# A nanobody on the helical face of a plasmid stabilisation protein

The binder covers a mostly helical surface of a plasmid stabilisation system protein from Lachnospiraceae. Aliphatic side chains and tyrosines lie across this face, bordered by acidic and amide groups. The binder is a 116-residue nanobody (VHH), numbered sequentially along its chain, as is the target.

Target sequence: MTYNLIITETANNALDEIVYYIINKLKNPLAAIDFLNEVQSKYENVCVNPEMYEYVRDQRLAEKGYRKIPVDNYVIFYLVNDEKKEIEIHDVFYCRENYGRFL

Starting nanobody: QVQLQESGGGLVQAGGSLRLSCVASGRSFGRAMMVWFRQAPGKERKFVAAIIRGEAVYAESVKGRFTISRDNAKNTVHLQMNSLKPEDTAVYYCHSFDVQYLGSYWGKGTQVTVSS

In the starting complex, CDR1 residue R31 forms salt bridges with target E9 and D16. CDR2 lies over target E17, V19, Y20 and I23, while CDR3 covers target L15 and the helix running through I33, L36, Q40 and Y43. Framework residues F37 and F47 meet the target around P29, L30 and I33.

All structures and binding effects described here are computed predictions, not experimental measurements. Each trial changes the best design so far, called the template, and is compared with it.

## CDR3 and its neighbours along the target helices

For L102H, the predicted direction of binding is essentially level. In CDR3, L102 packs against target Q40 and Y43 and makes a backbone hydrogen bond to Q40, whereas the more polar histidine only grazes target L5 and Q40. Binder R53 also loses its salt bridge to target E17. New contacts from binder V99 to target Y43 and from binder Q100 to target I7 may compensate. The template is unchanged.

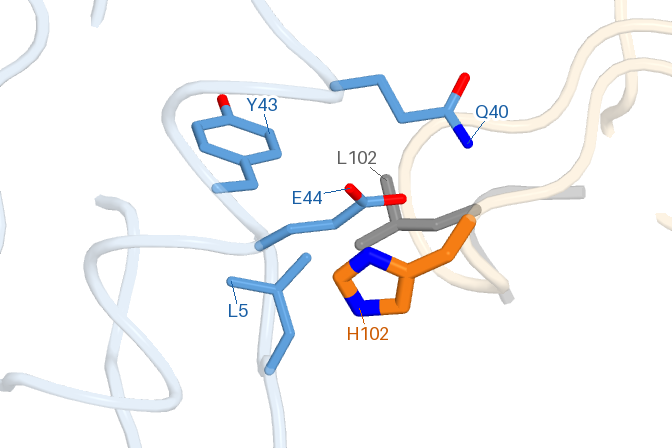
L102H near target L5, Q40, Y43 and E44, with the old binder overlaid on the new pose, the old side chain gray, the new one orange and target residues blue. The close-ups each come from a single predicted structure, whose polar contacts are dashed; the text follows the consensus of the predictions, so the two can differ.

Predicted binding under H95M is preserved. The CDR3 histidine rests on target I33, and methionine, though more hydrophobic, makes only marginal contact there. Binder V99 gains a contact with target N12, but H95 stays.

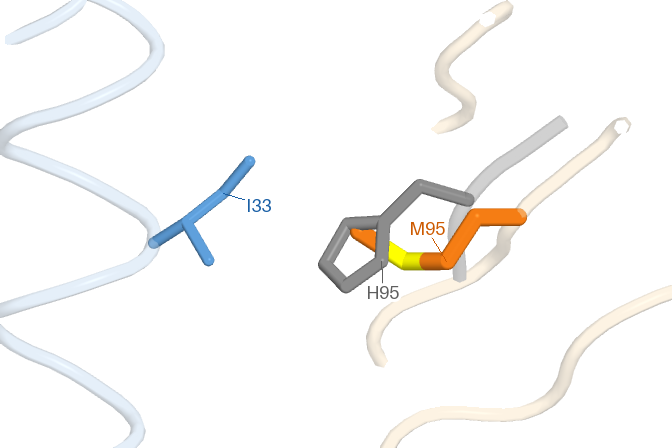
H95M beside target I33.

F97Y leaves the modelled complex about as stable as before. The CDR3 phenylalanine lies against target L36 and N37. Tyrosine packs on L36 and Q40 and hydrogen-bonds to the backbone of both. A hydroxyl gives up bonds to water when it enters an interface, which may explain the lack of net benefit. The change is not kept.

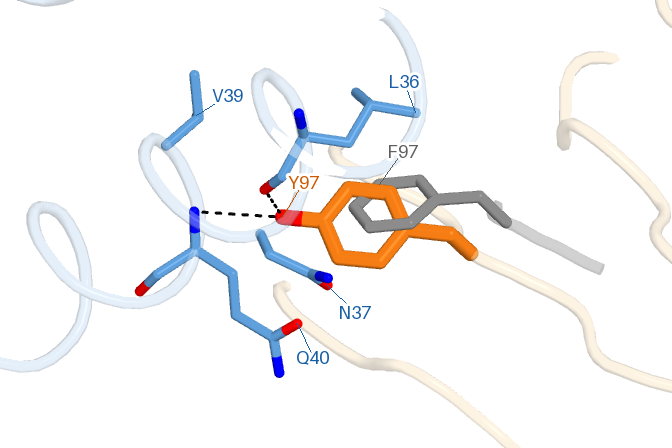
F97Y with target L36, N37, V39 and Q40.

Introduced into the template, I52L+L102Y produces no net change in predicted binding. In CDR2, I52 touches only target V19, while leucine also reaches Y20 and I23. In CDR3, Y102 keeps target Y43 and adds the strand residues L5 and I7, but gives up the packing and hydrogen bond at Q40. Binder Q100 gains a backbone hydrogen bond to target N12. The changes could be individually neutral or could cancel, and neither is retained.

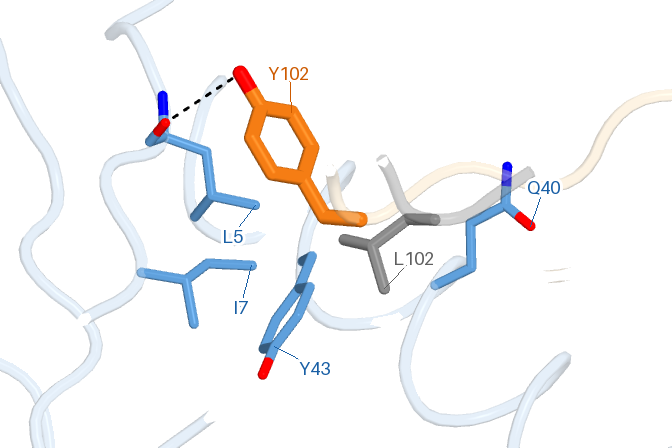
L102Y with target L5, I7, Q40 and Y43.

With F97L, predicted binding moves upward. Leucine meets the same target residues as phenylalanine, L36 and N37, so the differences lie elsewhere. Binder F47 gains target I33, binder L102 gains target E44, and binder G103 forms a backbone hydrogen bond to target Q40. A smaller, nonaromatic side chain may let CDR3 settle more closely on the helix. F97L enters the template.

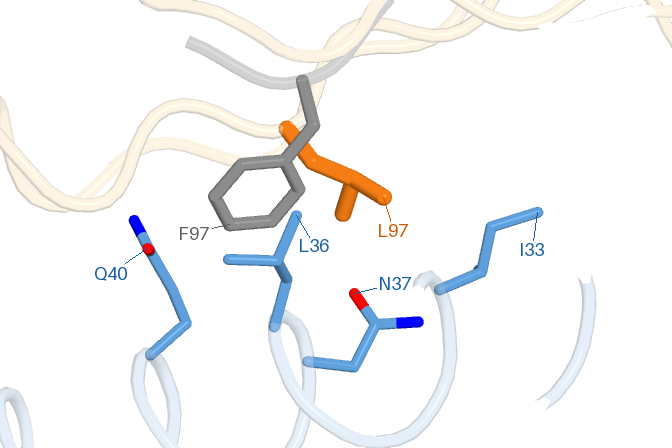
F97L with target I33, L36, N37 and Q40.

## CDR2 around target Y20, and the adjoining CDR3 contacts

Binding under E55K is predicted to hold steady. Both glutamate and lysine at this CDR2 position pack on target Y20, suggesting that the contact depends little on charge. The backbone hydrogen bond from binder G103 to target Q40 disappears without an evident net cost. E55 remains.

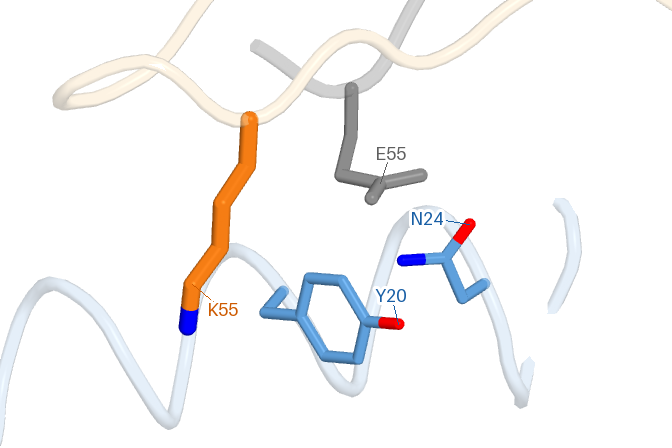
E55K near target Y20 and N24.

The computed outcome of L97I is a complex of similar stability. Isoleucine keeps leucine's contacts with target L36 and N37, consistent with either branched side chain fitting here. The binder loses the R31 salt bridge to target E9, the I52 contact with target V19 and the G103 bond to target Q40, and the contacts do not explain why this costs so little. The template keeps L97.

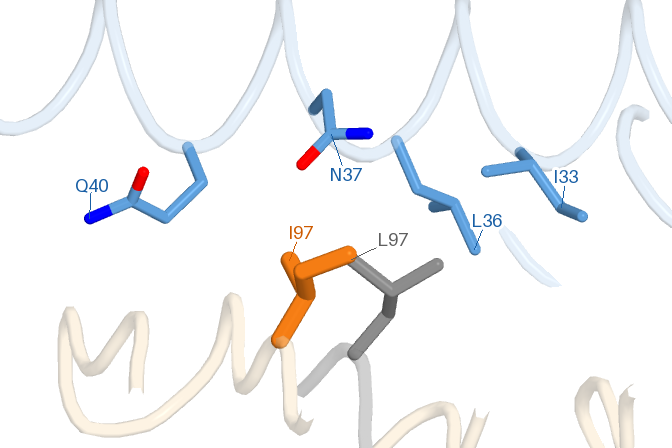
L97I with target I33, L36, N37 and Q40.

Placed in the template, I52F produces a gain in predicted binding. Isoleucine contacts target V19 alone, whereas phenylalanine spans D16, V19 and Y20. Its broad, rigid ring probably covers this stretch of helix more completely. Binder M33 also picks up target I23, and binder S104 makes a backbone hydrogen bond to target Q40. I52F is carried forward.

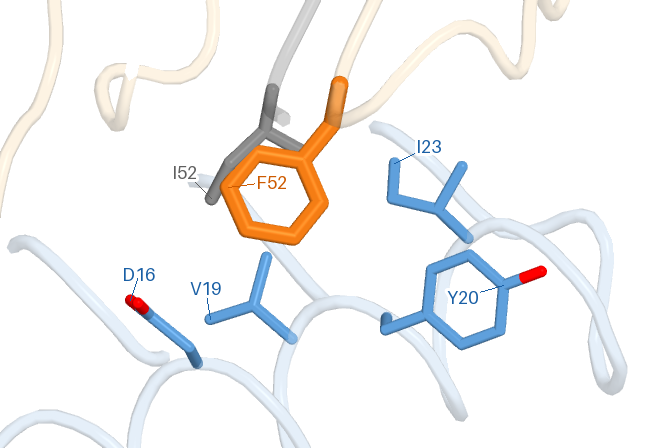
I52F with target D16, V19, Y20 and I23.

For R53G+Q100F, the predicted direction is downward. Glycine in CDR2 removes both the arginine's salt bridge with target E17 and its packing on Y20. In CDR3, F100 contacts target N12 just as glutamine does. Binder R31 loses a hydrogen bond to target N13, while binder F52 gains target I23. Losing the arginine is the likelier cause, although the trial does not separate the changes. Both are discarded.

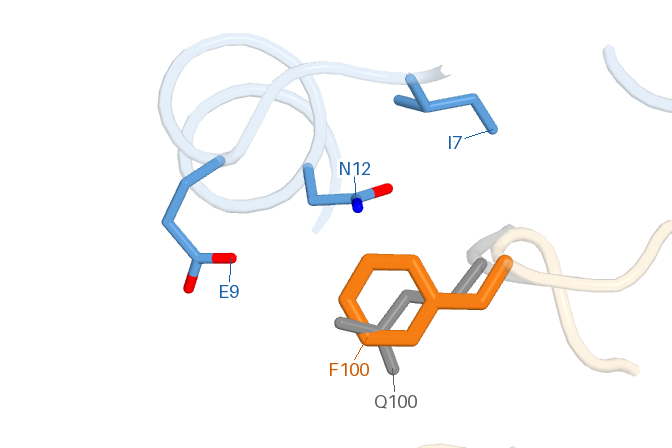
Q100F with target I7, E9 and N12.

Predicted binding under F52S+V99I is severely impaired. Serine makes no lasting contact where the ring covers target D16, V19 and Y20. In CDR3, I99 retains valine's contacts with target L15 and L36 and adds D16, and binder F37 gains target L30. The vacated space at binder position 52 plausibly dominates, but V99I is not tested alone. The template stands.

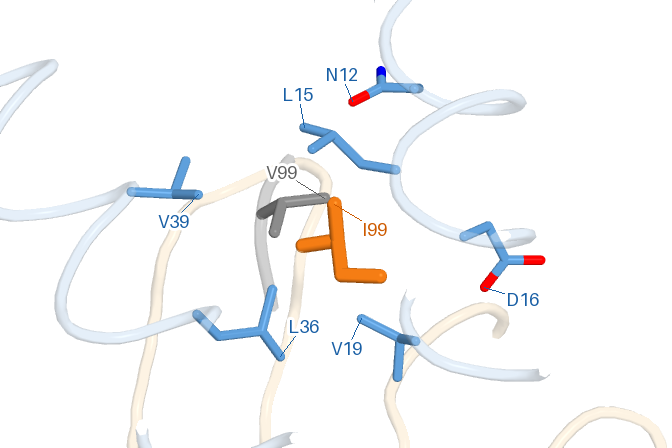
V99I with target N12, L15, D16, V19, L36 and V39.

F52T+R53N greatly destabilizes the modelled complex. Neither of the shorter polar side chains holds a steady contact, so CDR2 loses its packing from these positions on target D16, V19 and Y20 along with the salt bridge to E17. The contact of binder M33 with target A32 and the bond from binder S104 to target Q40 also go. The loss cannot be divided between the changes, and neither is adopted.

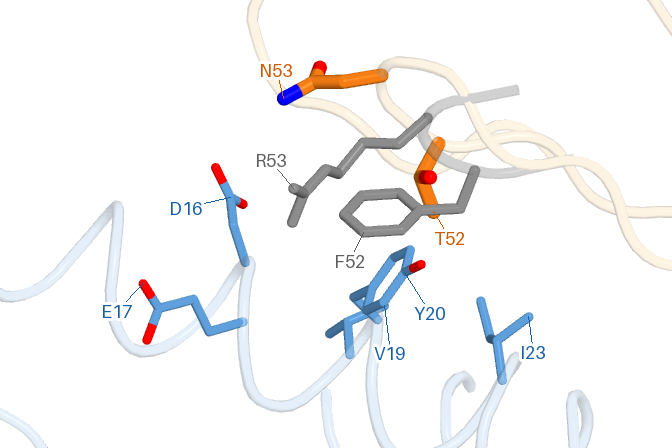
F52T+R53N with target D16, E17, V19, Y20 and I23.

Introduced on its own, F52M produces a loss in predicted binding. Methionine touches target V19 and I23 but leaves D16 and Y20. Binder M33 loses target L36, and binder S104 loses its bond to target Q40. Hydrophobicity alone thus appears insufficient, and the flat shape of the ring probably matters. F52 stays.

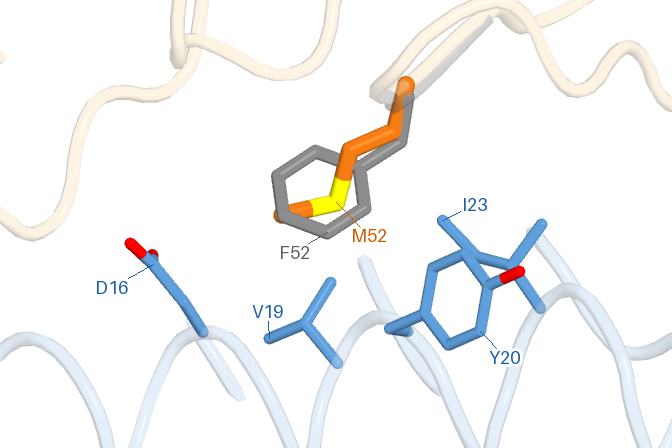
F52M with target D16, V19, Y20 and I23.

## The patch around target I33 and L36, and the CDR2 rim

With M33L+Q100R, predicted binding shifts upward. In CDR1, leucine keeps methionine's contacts with target A32 and L36 and trades I23 for I33, concentrating its packing on one helix. In CDR3, R100 packs on target N12 as glutamine does, with no salt bridge. Binder D98 and Y101 gain backbone hydrogen bonds to target Q40. A closer fit of leucine or a reseated CDR3 could be responsible, so neither change can be credited alone. Both join the template.

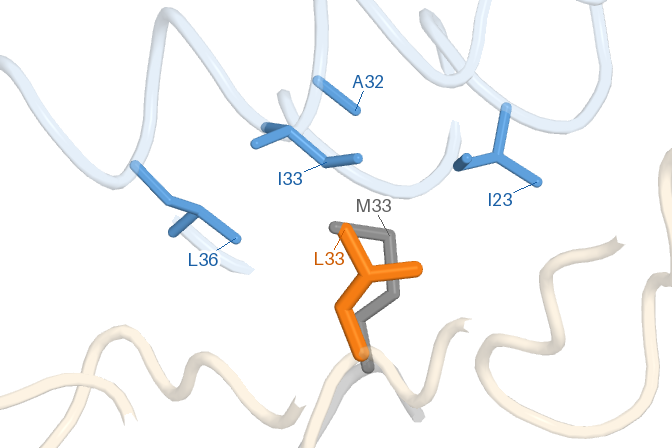
M33L with target I23, A32, I33 and L36.

Binding under G54D is expected to stay about the same. The CDR2 glycine has no stable target contact, and aspartate only brushes target Y20. Its charge probably remains exposed to solvent at the rim. G54 is retained.

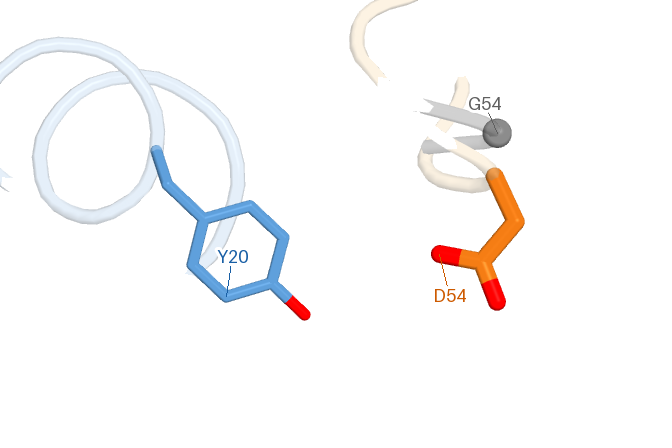
G54D beside target Y20.

L33E destabilizes the predicted complex. Glutamate leaves target A32, I33 and L36 and contacts I23 instead, and the nanobody shifts on the target. Binder R31 loses its salt bridges to target E9 and D16. Binder V35 moves from target I33 to P29, while binder F37 gains target P29 and L30. The cost of burying a carboxylate among nonpolar side chains is a likely cause. The template keeps L33.

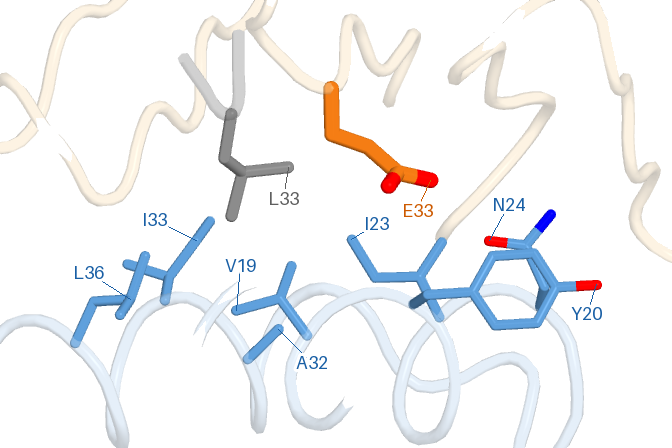
L33E with target V19, Y20, I23, N24, A32, I33 and L36.

Made in the template, L97A lowers predicted binding. Leucine now packs on target I33 and L36, and alanine reaches only L36. Binder R31 loses its salt bridge to target E9. A new salt bridge from binder R100 to target D16 and a contact from binder F37 to target L30 do not make up the difference. Alanine is probably too small to fill the site, and L97 stays.

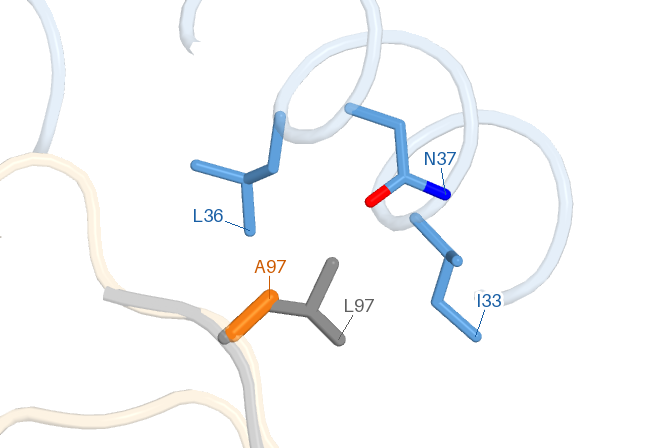
L97A with target I33, L36 and N37.

For V57L, predicted binding shows no clear movement. Valine and leucine at this CDR2 position both contact target I23, K27 and P29, so the extra carbon finds no new partner. V57 remains.

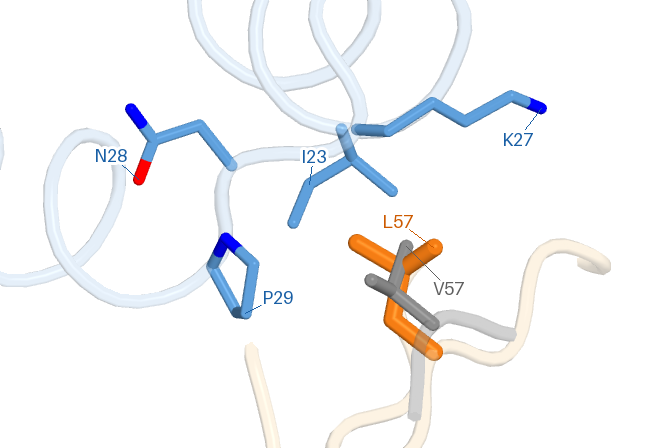
V57L with target I23, K27, N28 and P29.

## What the target surface favors

The best design overall carries M33L+I52F+L97 in place of F97+Q100R, that is, M33L+I52F+F97L+Q100R. Its interface is modelled with confidence, and its predicted binding is far better than that of the starting nanobody.

Final nanobody: QVQLQESGGGLVQAGGSLRLSCVASGRSFGRALMVWFRQAPGKERKFVAAIFRGEAVYAESVKGRFTISRDNAKNTVHLQMNSLKPEDTAVYYCHSLDVRYLGSYWGKGTQVTVSS

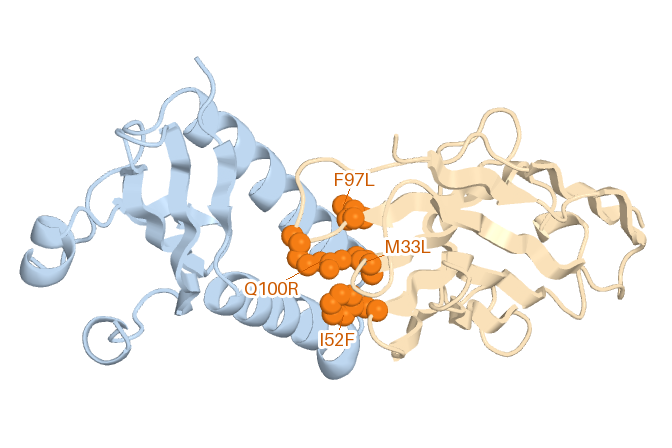
The whole final complex, with the target pale blue, the binder pale orange and side chains that differ from the start shown as orange spheres.

The predictions favor a nonpolar core matched in shape to the helices. Binder position 52 does best with phenylalanine, lying across target D16, V19, Y20 and I23. Position 97 suits leucine or isoleucine against target L36, with aromatic rings and alanine both faring less well. Position 33 suits a nonpolar residue such as leucine on target A32, I33 and L36.

Around this core, the favored design keeps binder R31 paired with target E9 and D16, binder R53 paired with target E17, and the CDR3 backbone hydrogen-bonded to target Q40, although single polar contacts can be lost without a predicted penalty. Binder positions 54, 55, 57, 95 and 102 tolerate the changes tried but gain nothing from them. The models argue against a negative charge at position 33, alanine at 97, methionine or small polar residues at 52 and, on the evidence of paired changes only, removing the arginine at 53.